# Editing a minibinder against a DNA-binding response regulator

Target, a DNA-binding response regulator (possibly one domain of it): MNPQRRLRLFATVSHRLFRDALLFQILHNEDIELVGESETGVETLQRLAAVRPGVLLIEENLKDNDGLTIAENALSLHPALSVLLISDTPVNSSRMAIYLESGIKAVISKQQSIQELIKTLFYIRSGQVYLGNWQSTRDRADDALTAYQALSGREREVARLMSQRVAVRDIAEELGVSCKTVHSYKDRIFVKLGFERLPELILFMQRHHQRALP

Starting design, a 91-residue minibinder: MKKLKSIKKLSKEEAVEFIRSAMKRAEEVAANSPNGKSISQSDFNELMSDVIFALDAYDDDDDDDDDEEDDELIDAYIAAINFIEEAYPSN

Predicted complex (target, then binder):
Amino acid sequence: MNPQRRLRLFATVSHRLFRDALLFQILHNEDIELVGESETGVETLQRLAAVRPGVLLIEENLKDNDGLTIAENALSLHPALSVLLISDTPVNSSRMAIYLESGIKAVISKQQSIQELIKTLFYIRSGQVYLGNWQSTRDRADDALTAYQALSGREREVARLMSQRVAVRDIAEELGVSCKTVHSYKDRIFVKLGFERLPELILFMQRHHQRALP
Amino acid sequence: MKKLKSIKKLSKEEAVEFIRSAMKRAEEVAANSPNGKSISQSDFNELMSDVIFALDAYDDDDDDDDDEEDDELIDAYIAAINFIEEAYPSN
Repeated sequence: MNPQRRLRLFATVSHRLFRDALLFQILHNEDIELVGESETGVETLQRLAAVRPGVLLIEENLKDNDGLTIAENALSLHPALSVLLISDTPVNSSRMAIYLESGIKAVISKQQSIQELIKTLFYIRSGQVYLGNWQSTRDRADDALTAYQALSGREREVARLMSQRVAVRDIAEELGVSCKTVHSYKDRIFVKLGFERLPELILFMQRHHQRALP
Repeated sequence: MKKLKSIKKLSKEEAVEFIRSAMKRAEEVAANSPNGKSISQSDFNELMSDVIFALDAYDDDDDDDDDEEDDELIDAYIAAINFIEEAYPSN
């Protein structure tokens, strides 16, 4: 009769302390109906058809399974379901793209507040995608800038040349090293800064060039 | 960082077109907003997901050569991200 009045939530969380804190907040929210809970992905899949939640909240690292795999199976069986994935680690652009293509509507880090998680549940229940703090200026900018300042002199030199779109071959010639050596620097720089693709580095360098770069 | 396997592959031209389409939609939504400059959180999330998808789904066959052949992709990506984030500056 009024299904949009309360959000029908199924929660699949293995991590006990986080689970207890989360459920306490959920049970005190008048607009959320907790229609099921489980610590395992297998039980979650078995119960979804009977419970018919609007939103599935699921931890990425469950004790029995990979939560993304469980979410994909759940969405295959219940295409109208909205899924929020809880990640233990920050999510970069490549992982976010994979989650979004899988049909996940939001990913929330355990470092974010439970209030932010609850806000996100209500946002995605209509099927909308929530990126929230995808490019959190505070966390991402501080981490990448700090990491950049910790790069070696040679790593910073390679990063600068790459940000100027100098081809790998030309970088190798300028530095007197092989192209393989330049790619090794590129890989280390990307790992240290948390990037996956060259455009991400270029954008970072453009935004912070005047502030932090030698 | 460990990279998940790409689930769909796009050519450079397809990736650029996805990004430019998102940019065009962002411009239209912002222009039609009350102040002519901003987009909603819902539009921001949808537009950013399209840009993120296009960049990550680009199939460059090998990581070694993407920066030499990707100037158009890089330009499209940077323009789109800057516009979308400026239109929704709370991020």

The site was mostly helical. In the starting design, the binder's helix 2 lay across target Ser94, Ala97, Leu100 and Glu101 and reached Tyr123 and the loop from Gln128 to Leu131. Binder helix 3 covered target Pro199, Ile202 and Leu203, with Arg165 and Arg207 at either end of that patch.

All structures and binding outcomes here came from computation, and none was measured. Each trial was built on the current lead, the best design up to that point, and compared with it.

## 1. F53I

F53I in the binder produced tighter predicted binding than the starting design. In helix 2, Phe53 had rested against target Glu101 alone, whereas Ile53 also reached Ala97 and Leu100. Elsewhere, binder Phe44 picked up target Gln135. A compact, branched side chain probably fitted this small hydrophobic patch better than a flat ring. F53I was carried forward.

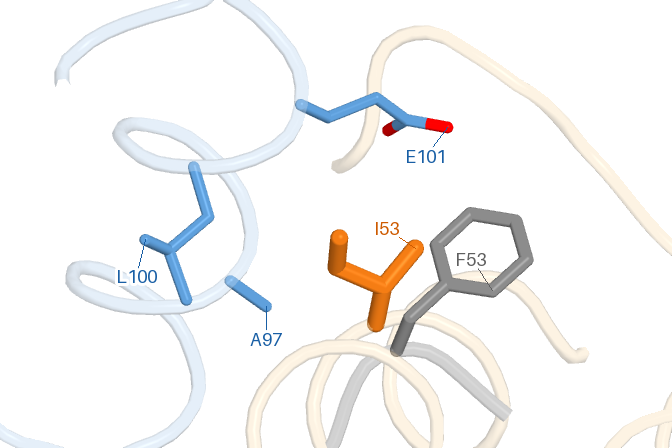
F53I beside target Ala97, Leu100 and Glu101, with the old side chain in gray, the new one in orange and target residues in blue. The close-ups each come from a single predicted structure, whose polar contacts are dashed; only those that persist from model to model count as bonds in the text.

## 2. L4F, I7H and I74K

The variant with L4F, I7H and I74K fell far short of the current lead in predicted binding. It could not be placed on the target with confidence, so its contacts were unknown.

In the binder's N-terminal loop, Leu4 had made no consistent contact and Ile7 had formed a backbone hydrogen bond to target Glu101. Ile74, in helix 3, had packed against target Arg165, Pro199 and Ile202. A positive charge between an arginine and nonpolar residues was a plausible cause, but the edits were not tested separately. None was kept.

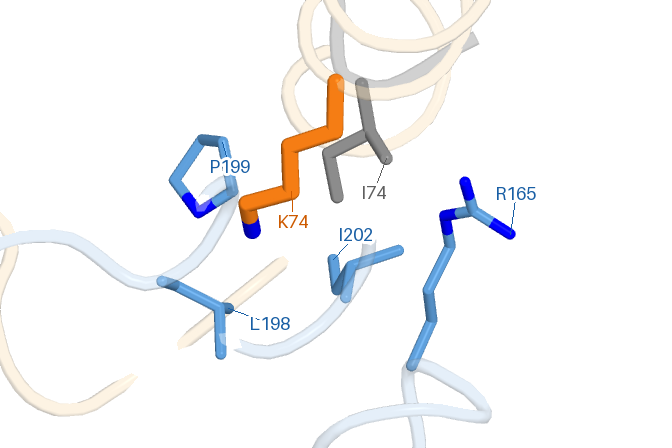
I74K with target Arg165, Leu198, Pro199 and Ile202.

## 3. E85W

The model suggested that E85W left affinity lower than before. Glu85, in binder helix 3, had formed salt bridges with target Arg138 and Arg207. Tryptophan lay against target Gln135, Asp139 and Arg207 instead, and the added surface apparently did not repay the lost charge pairing. Binder Asp56 also lost its hydrogen bond to target Ser94, and binder Ile78 left target Leu203. Glu85 stayed.

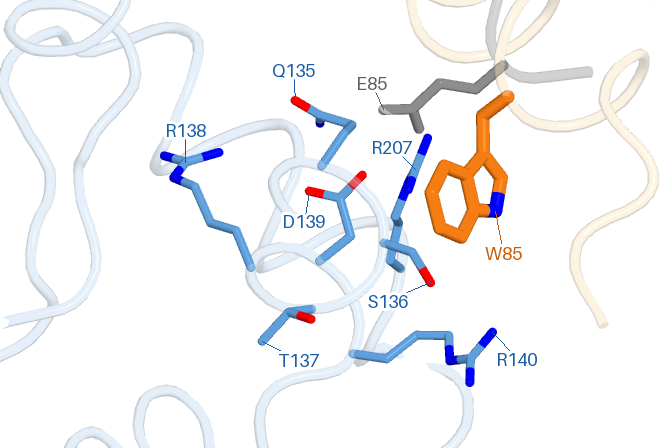
E85W with target Gln135 through Arg140, and Arg207.

## 4. Y58F

Y58F was expected to leave affinity about intact. Tyr58, in the binder loop after helix 2, only grazed target Arg197, and phenylalanine did the same, so the hydroxyl seemed to contribute little. Some packing elsewhere disappeared without evident cost, including binder Asn45 on target Leu131 and binder Ile78 on target Leu203. The current lead was unchanged.

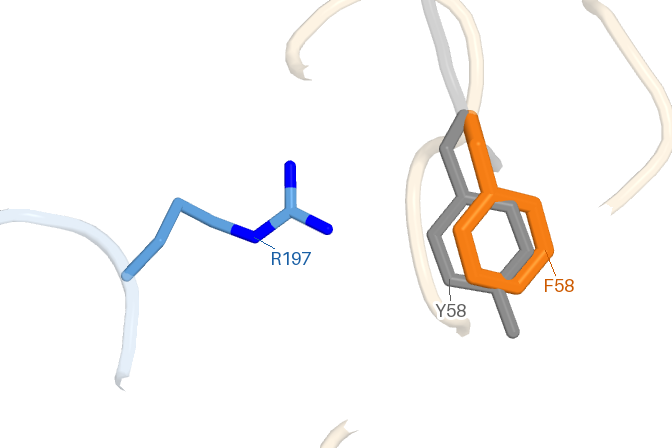
Y58F near target Arg197.

## 5. S49F

Against the current lead, the S49F variant lost on predicted affinity. Ser49, in binder helix 2, had sat lightly against target Leu100, Val129 and Leu131, and phenylalanine packed against both leucines. However, binder Asn45, one turn away, lost its hydrogen bond to the target Val129 backbone and its packing on Val129 and Tyr130. The ring suited the leucines chemically but may have been too large to let the helix settle against the loop. Ser49 was retained.

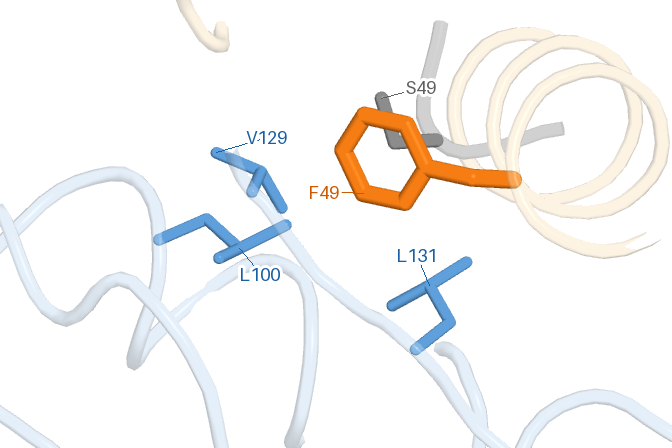
S49F with target Leu100, Val129 and Leu131.

## 6. Q41Y

The binder carrying Q41Y underperformed the current lead in modelled binding. Gln41, in helix 2, had packed on target Tyr123. Tyrosine kept that contact, added target Tyr130 and formed a hydrogen bond to the Gly132 backbone, while binder Asn45 lost its hydrogen bond to Tyr123. The larger side chain may have crowded its neighbor, though the contacts did not clearly explain the decline. The edit was dropped.

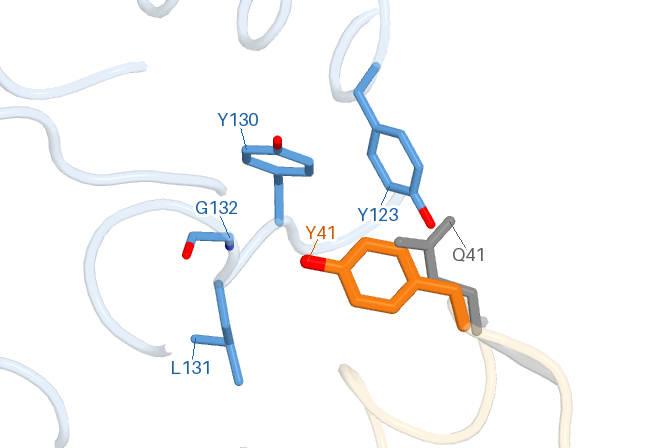
Q41Y with target Tyr123, Tyr130, Leu131 and Gly132.

## 7. S6H, N45Q and I74D

Together, S6H, N45Q and I74D produced looser predicted binding than the current lead. In the binder's N-terminal loop, Ser6 had only brushed target Glu101, whereas histidine hydrogen-bonded to it and packed on Ala97 and Ile98 too. In helix 2, the longer Gln45 kept Asn45's hydrogen bond to the target Leu131 backbone but lost those to Tyr123 and the Val129 backbone.

In helix 3, Asp74 held only target Pro199, giving up Ile74's packing on Arg165 and Ile202. Both charged replacements at position 74 had now appeared in poorer designs, which hinted at a need for a hydrophobic residue, although neither was tested alone. All three edits were discarded.

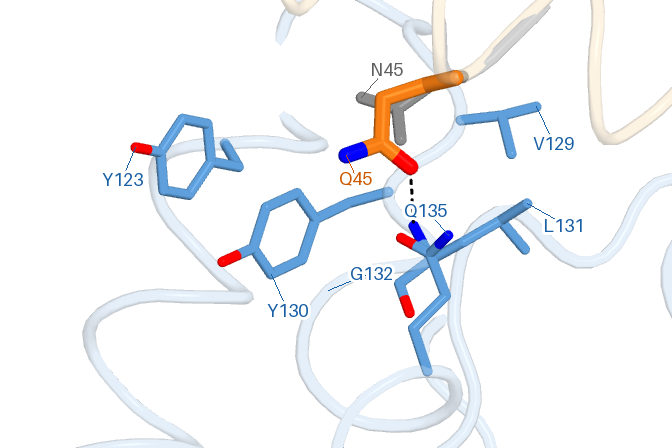
N45Q with target Tyr123, Val129 through Gly132, and Gln135.

## 8. L55I

The L55I variant's predicted binding underperformed the current lead's. Leu55, in binder helix 2, had packed on target Arg197 and Pro199, but isoleucine merely skimmed Arg197 and no longer met Pro199. The two side chains are equally large, so shape was the likely issue: isoleucine branches nearer the backbone, while leucine carries its bulk farther out. Leu55 stayed.

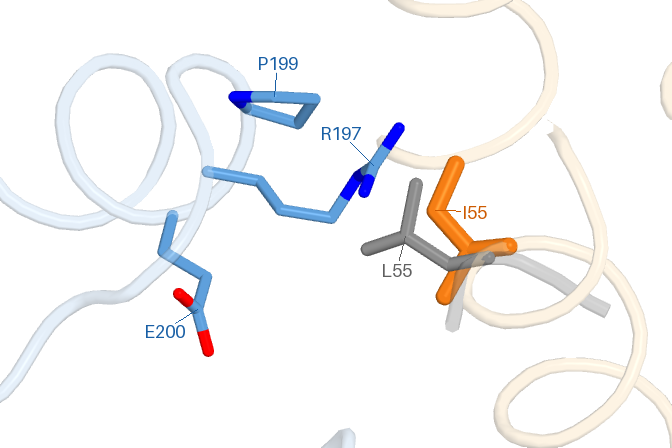
L55I with target Arg197, Pro199 and Glu200.

## 9. E85R

The model suggested that E85R left affinity lower than before. Reversing this charge in binder helix 3 traded the salt bridges with target Arg138 and Arg207 for one with Asp139, and put a positive charge beside Arg207. Binder Asn82 also lost its hydrogen bond to Arg207. Together with E85W, this suggested that the arginines were best met by an acid. Glu85 was kept.

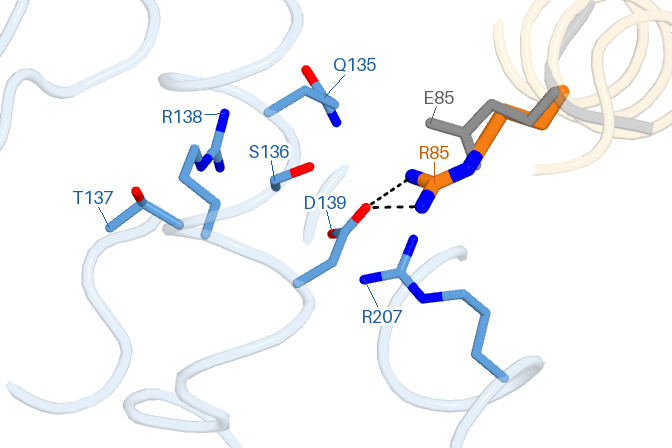
E85R with target Gln135 through Asp139, and Arg207.

## 10. Y58Q

Y58Q was expected to raise affinity for the target. Where the binder loop's Tyr58 had hardly reached target Arg197, glutamine formed a hydrogen bond with it. Binder Ile7 also gained packing on target Ile98. A flexible amide can accept a hydrogen bond from arginine, which may explain why it helped where phenylalanine had changed little. Y58Q joined F53I in the current lead.

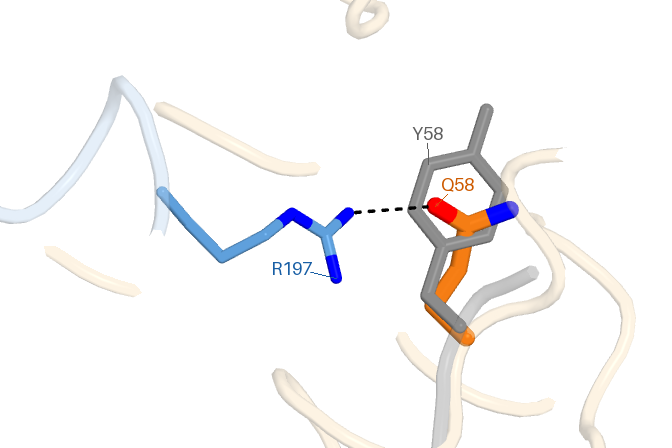
Y58Q near target Arg197.

## 11. D67N

Against the current lead, the D67N variant roughly tied on predicted affinity. Asp67, in the acidic loop before binder helix 3, had been marginally in touch with target Leu198, and asparagine was just as marginal against target Lys186. With no firm partner, the charge appeared to matter little. The edit was not adopted.

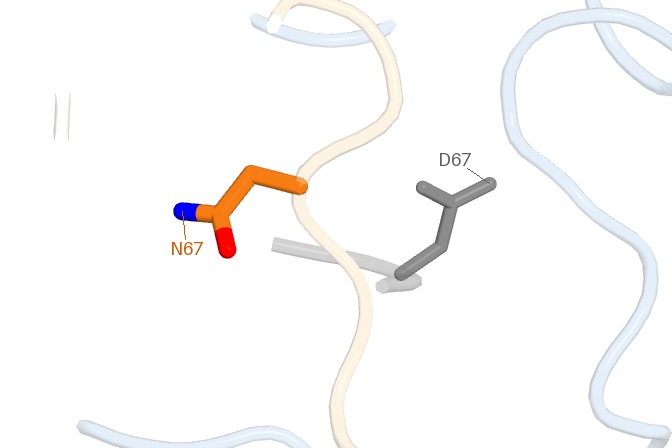
D67N, with the old binder laid onto the new pose and no target residue close enough to be drawn.

## 12. D56H

The binder carrying D56H outperformed the current lead in modelled binding. Asp56, in helix 2, had hydrogen-bonded to target Ser94 and packed on Ser94 and Ala97. Histidine kept the packing, extended it to target Ser93 and Glu196, and hydrogen-bonded to Ser93. Its ring probably offered a useful mix of surface and polarity without placing an acid near Glu196.

The binder also shifted on the target, and its Gln58 lost the hydrogen bond to target Arg197, so the gain may not have been purely local. D56H was carried forward.

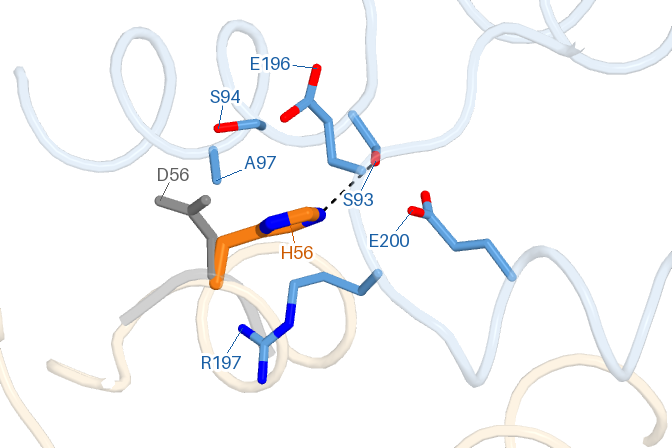
D56H with target Ser93, Ser94, Ala97, Glu196, Arg197 and Glu200.

## 13. D60E

D60E produced predicted binding about equivalent to the current lead's. Asp60, in the binder's acidic loop, had formed a salt bridge with target Arg197, while the longer glutamate found no lasting partner. Elsewhere, binder Lys5 formed a salt bridge with target Glu72. Either that compensated or the loop's salt bridge was worth little. Asp60 remained.

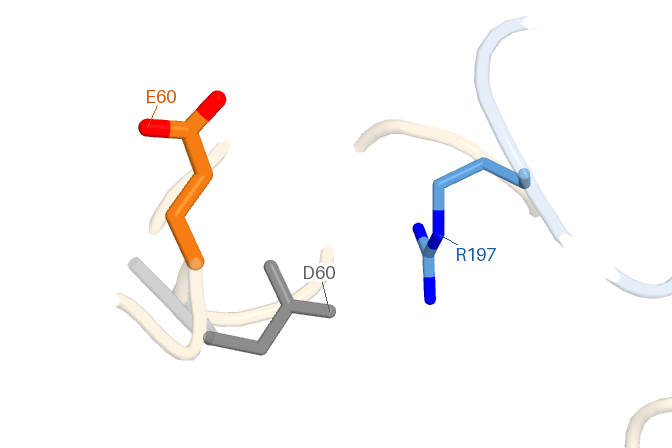
D60E near target Arg197.

## 14. D71N, L73F and A79S

The variant with D71N, L73F and A79S outperformed the current lead in predicted binding. All three edits lay in binder helix 3. Asn71 replaced Asp71's salt bridge to target Arg165 with a hydrogen bond. Phe73 packed on target Pro199, whereas Leu73 had only grazed Arg197. Position 79 made no stable contact as either alanine or serine.

The binder moved again, with its Lys5 packing on target Leu68 and Ile98 and pairing with Glu72, while its Phe44 left target Gln135. Aromatic rings pack well against proline, making Phe73 a plausible contributor, but no edit could be credited alone. All three were carried forward.

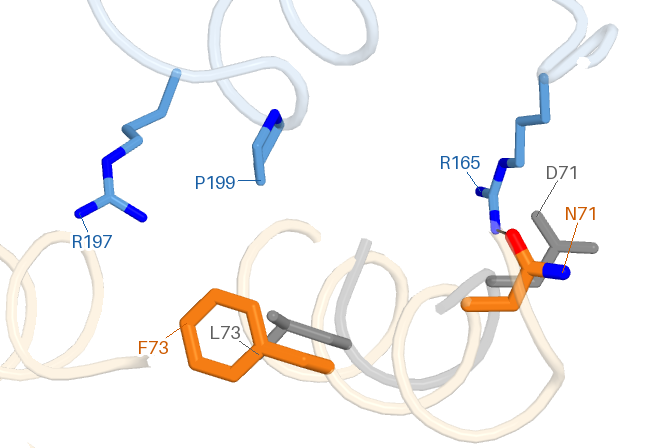
D71N and L73F with target Arg165, Arg197 and Pro199.

## 15. H56W, E85Y and S90D

The model suggested that H56W, E85Y and S90D together left affinity far lower than before. In binder helix 2, Trp56 kept His56's packing and its hydrogen bond to target Ser93, and added Arg197, but lacked the bond histidine had by then made to the Ser94 backbone. In helix 3, Tyr85 exchanged the salt bridge with target Arg207 for a hydrogen bond to Gln135. Position 90, in the binder's tail, had no regular partner before or after.

Binder Phe73 also came off target Pro199, and binder Lys5 off target Leu68 and Ile98. Losing Glu85 had been unfavorable before, and tryptophan's bulk may have unsettled the fit, but their shares could not be separated. None of the edits was kept.

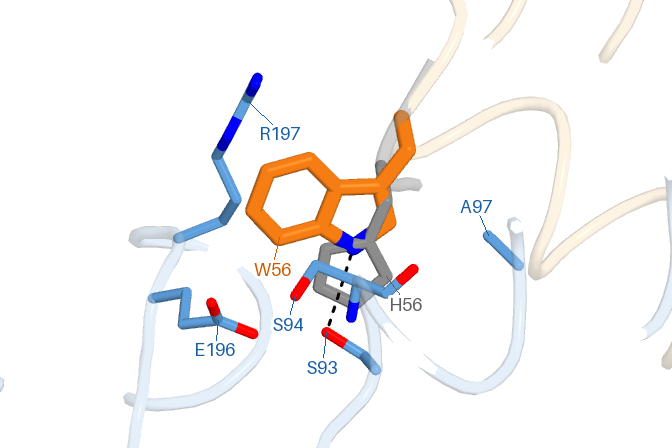
H56W with target Ser93, Ser94, Ala97, Glu196 and Arg197.

## 16. I7L

I7L was expected to leave affinity essentially intact. In the binder's N-terminal loop, Ile7 had packed on target Ala97 and Glu101, and leucine added Ile98. Unlike helical position 55, this loop position seemed to accommodate either shape. The current lead kept Ile7.

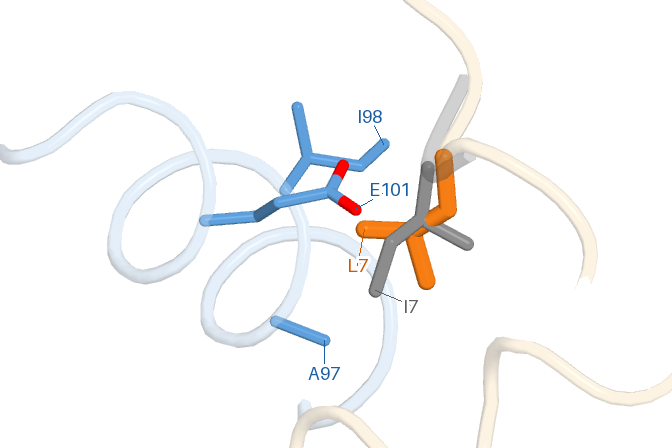
I7L with target Ala97, Ile98 and Glu101.

## 17. N45H

Against the current lead, the N45H variant approximately tied on predicted affinity. Like Asn45 in binder helix 2, histidine packed on target Tyr130 and Leu131 and hydrogen-bonded to the Leu131 backbone. It lost the hydrogen bond to Tyr123 and all contact with Val129, while binder Asp60 regained its salt bridge with target Arg197.

The tie suggested that Asn45's full network was not essential, so its disruption may not have explained the declines in trials 5 to 7. The edit was not adopted.

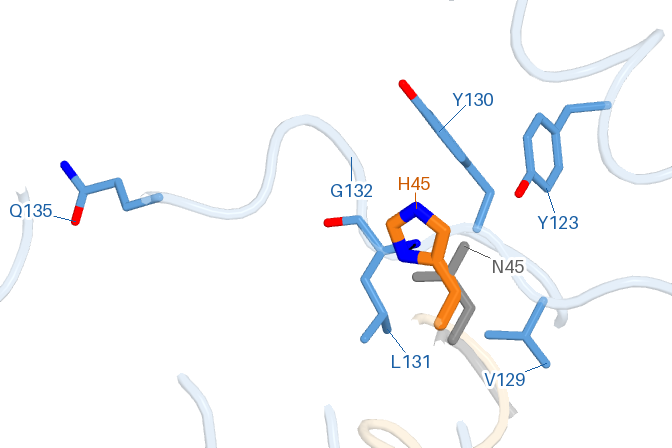
N45H with target Tyr123, Val129 through Gly132, and Gln135.

## The best design

The best design came from trial 14 and carried F53I, D56H, Y58Q, D71N, L73F and A79S. Its predicted binding was far better than the starting design's, and its interface was modelled with confidence.

Final sequence: MKKLKSIKKLSKEEAVEFIRSAMKRAEEVAANSPNGKSISQSDFNELMSDVIIALHAQDDDDDDDDDEEDNEFIDAYISAINFIEEAYPSN

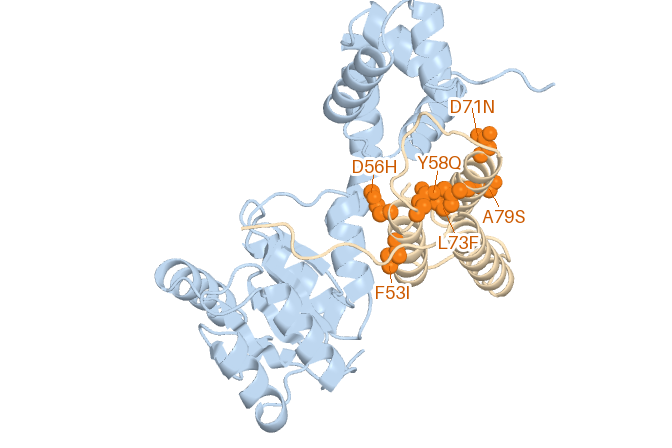
The whole final complex, with the target in pale blue, the binder in pale orange and side chains that differ from the start as orange spheres.

## What this target wants from a binder

On binder helix 2, the predictions favored aliphatic side chains of the right shape: Ile53 against target Leu100, beside Ile52, and Leu55 reaching target Pro199. They favored histidine over aspartate at position 56, facing target Ser93, Ser94 and Glu196. Position 45 accepted asparagine or histidine, both bonding to the target Leu131 backbone. Aromatic rings at positions 41 and 49 added contacts but lowered predicted affinity.

On binder helix 3, the preferred design covered target Pro199, Ile202 and Leu203 with Phe73, Ile74, Tyr77, Ile78 and Ile81, though none of these was tested alone. Polar residues flanked the patch, with binder Asn71 and Asp75 meeting target Arg165, and binder Asn82 and Glu85 meeting target Arg207. Conservative edits at binder loop positions 7, 60 and 67 mattered little. Glutamine was favored at position 58, although its hydrogen bond did not persist.

Overall, the predictions favored keeping the acid at position 85, avoiding extra bulk at positions 41 and 49 and isoleucine at 55, and, less certainly, keeping charge out of position 74.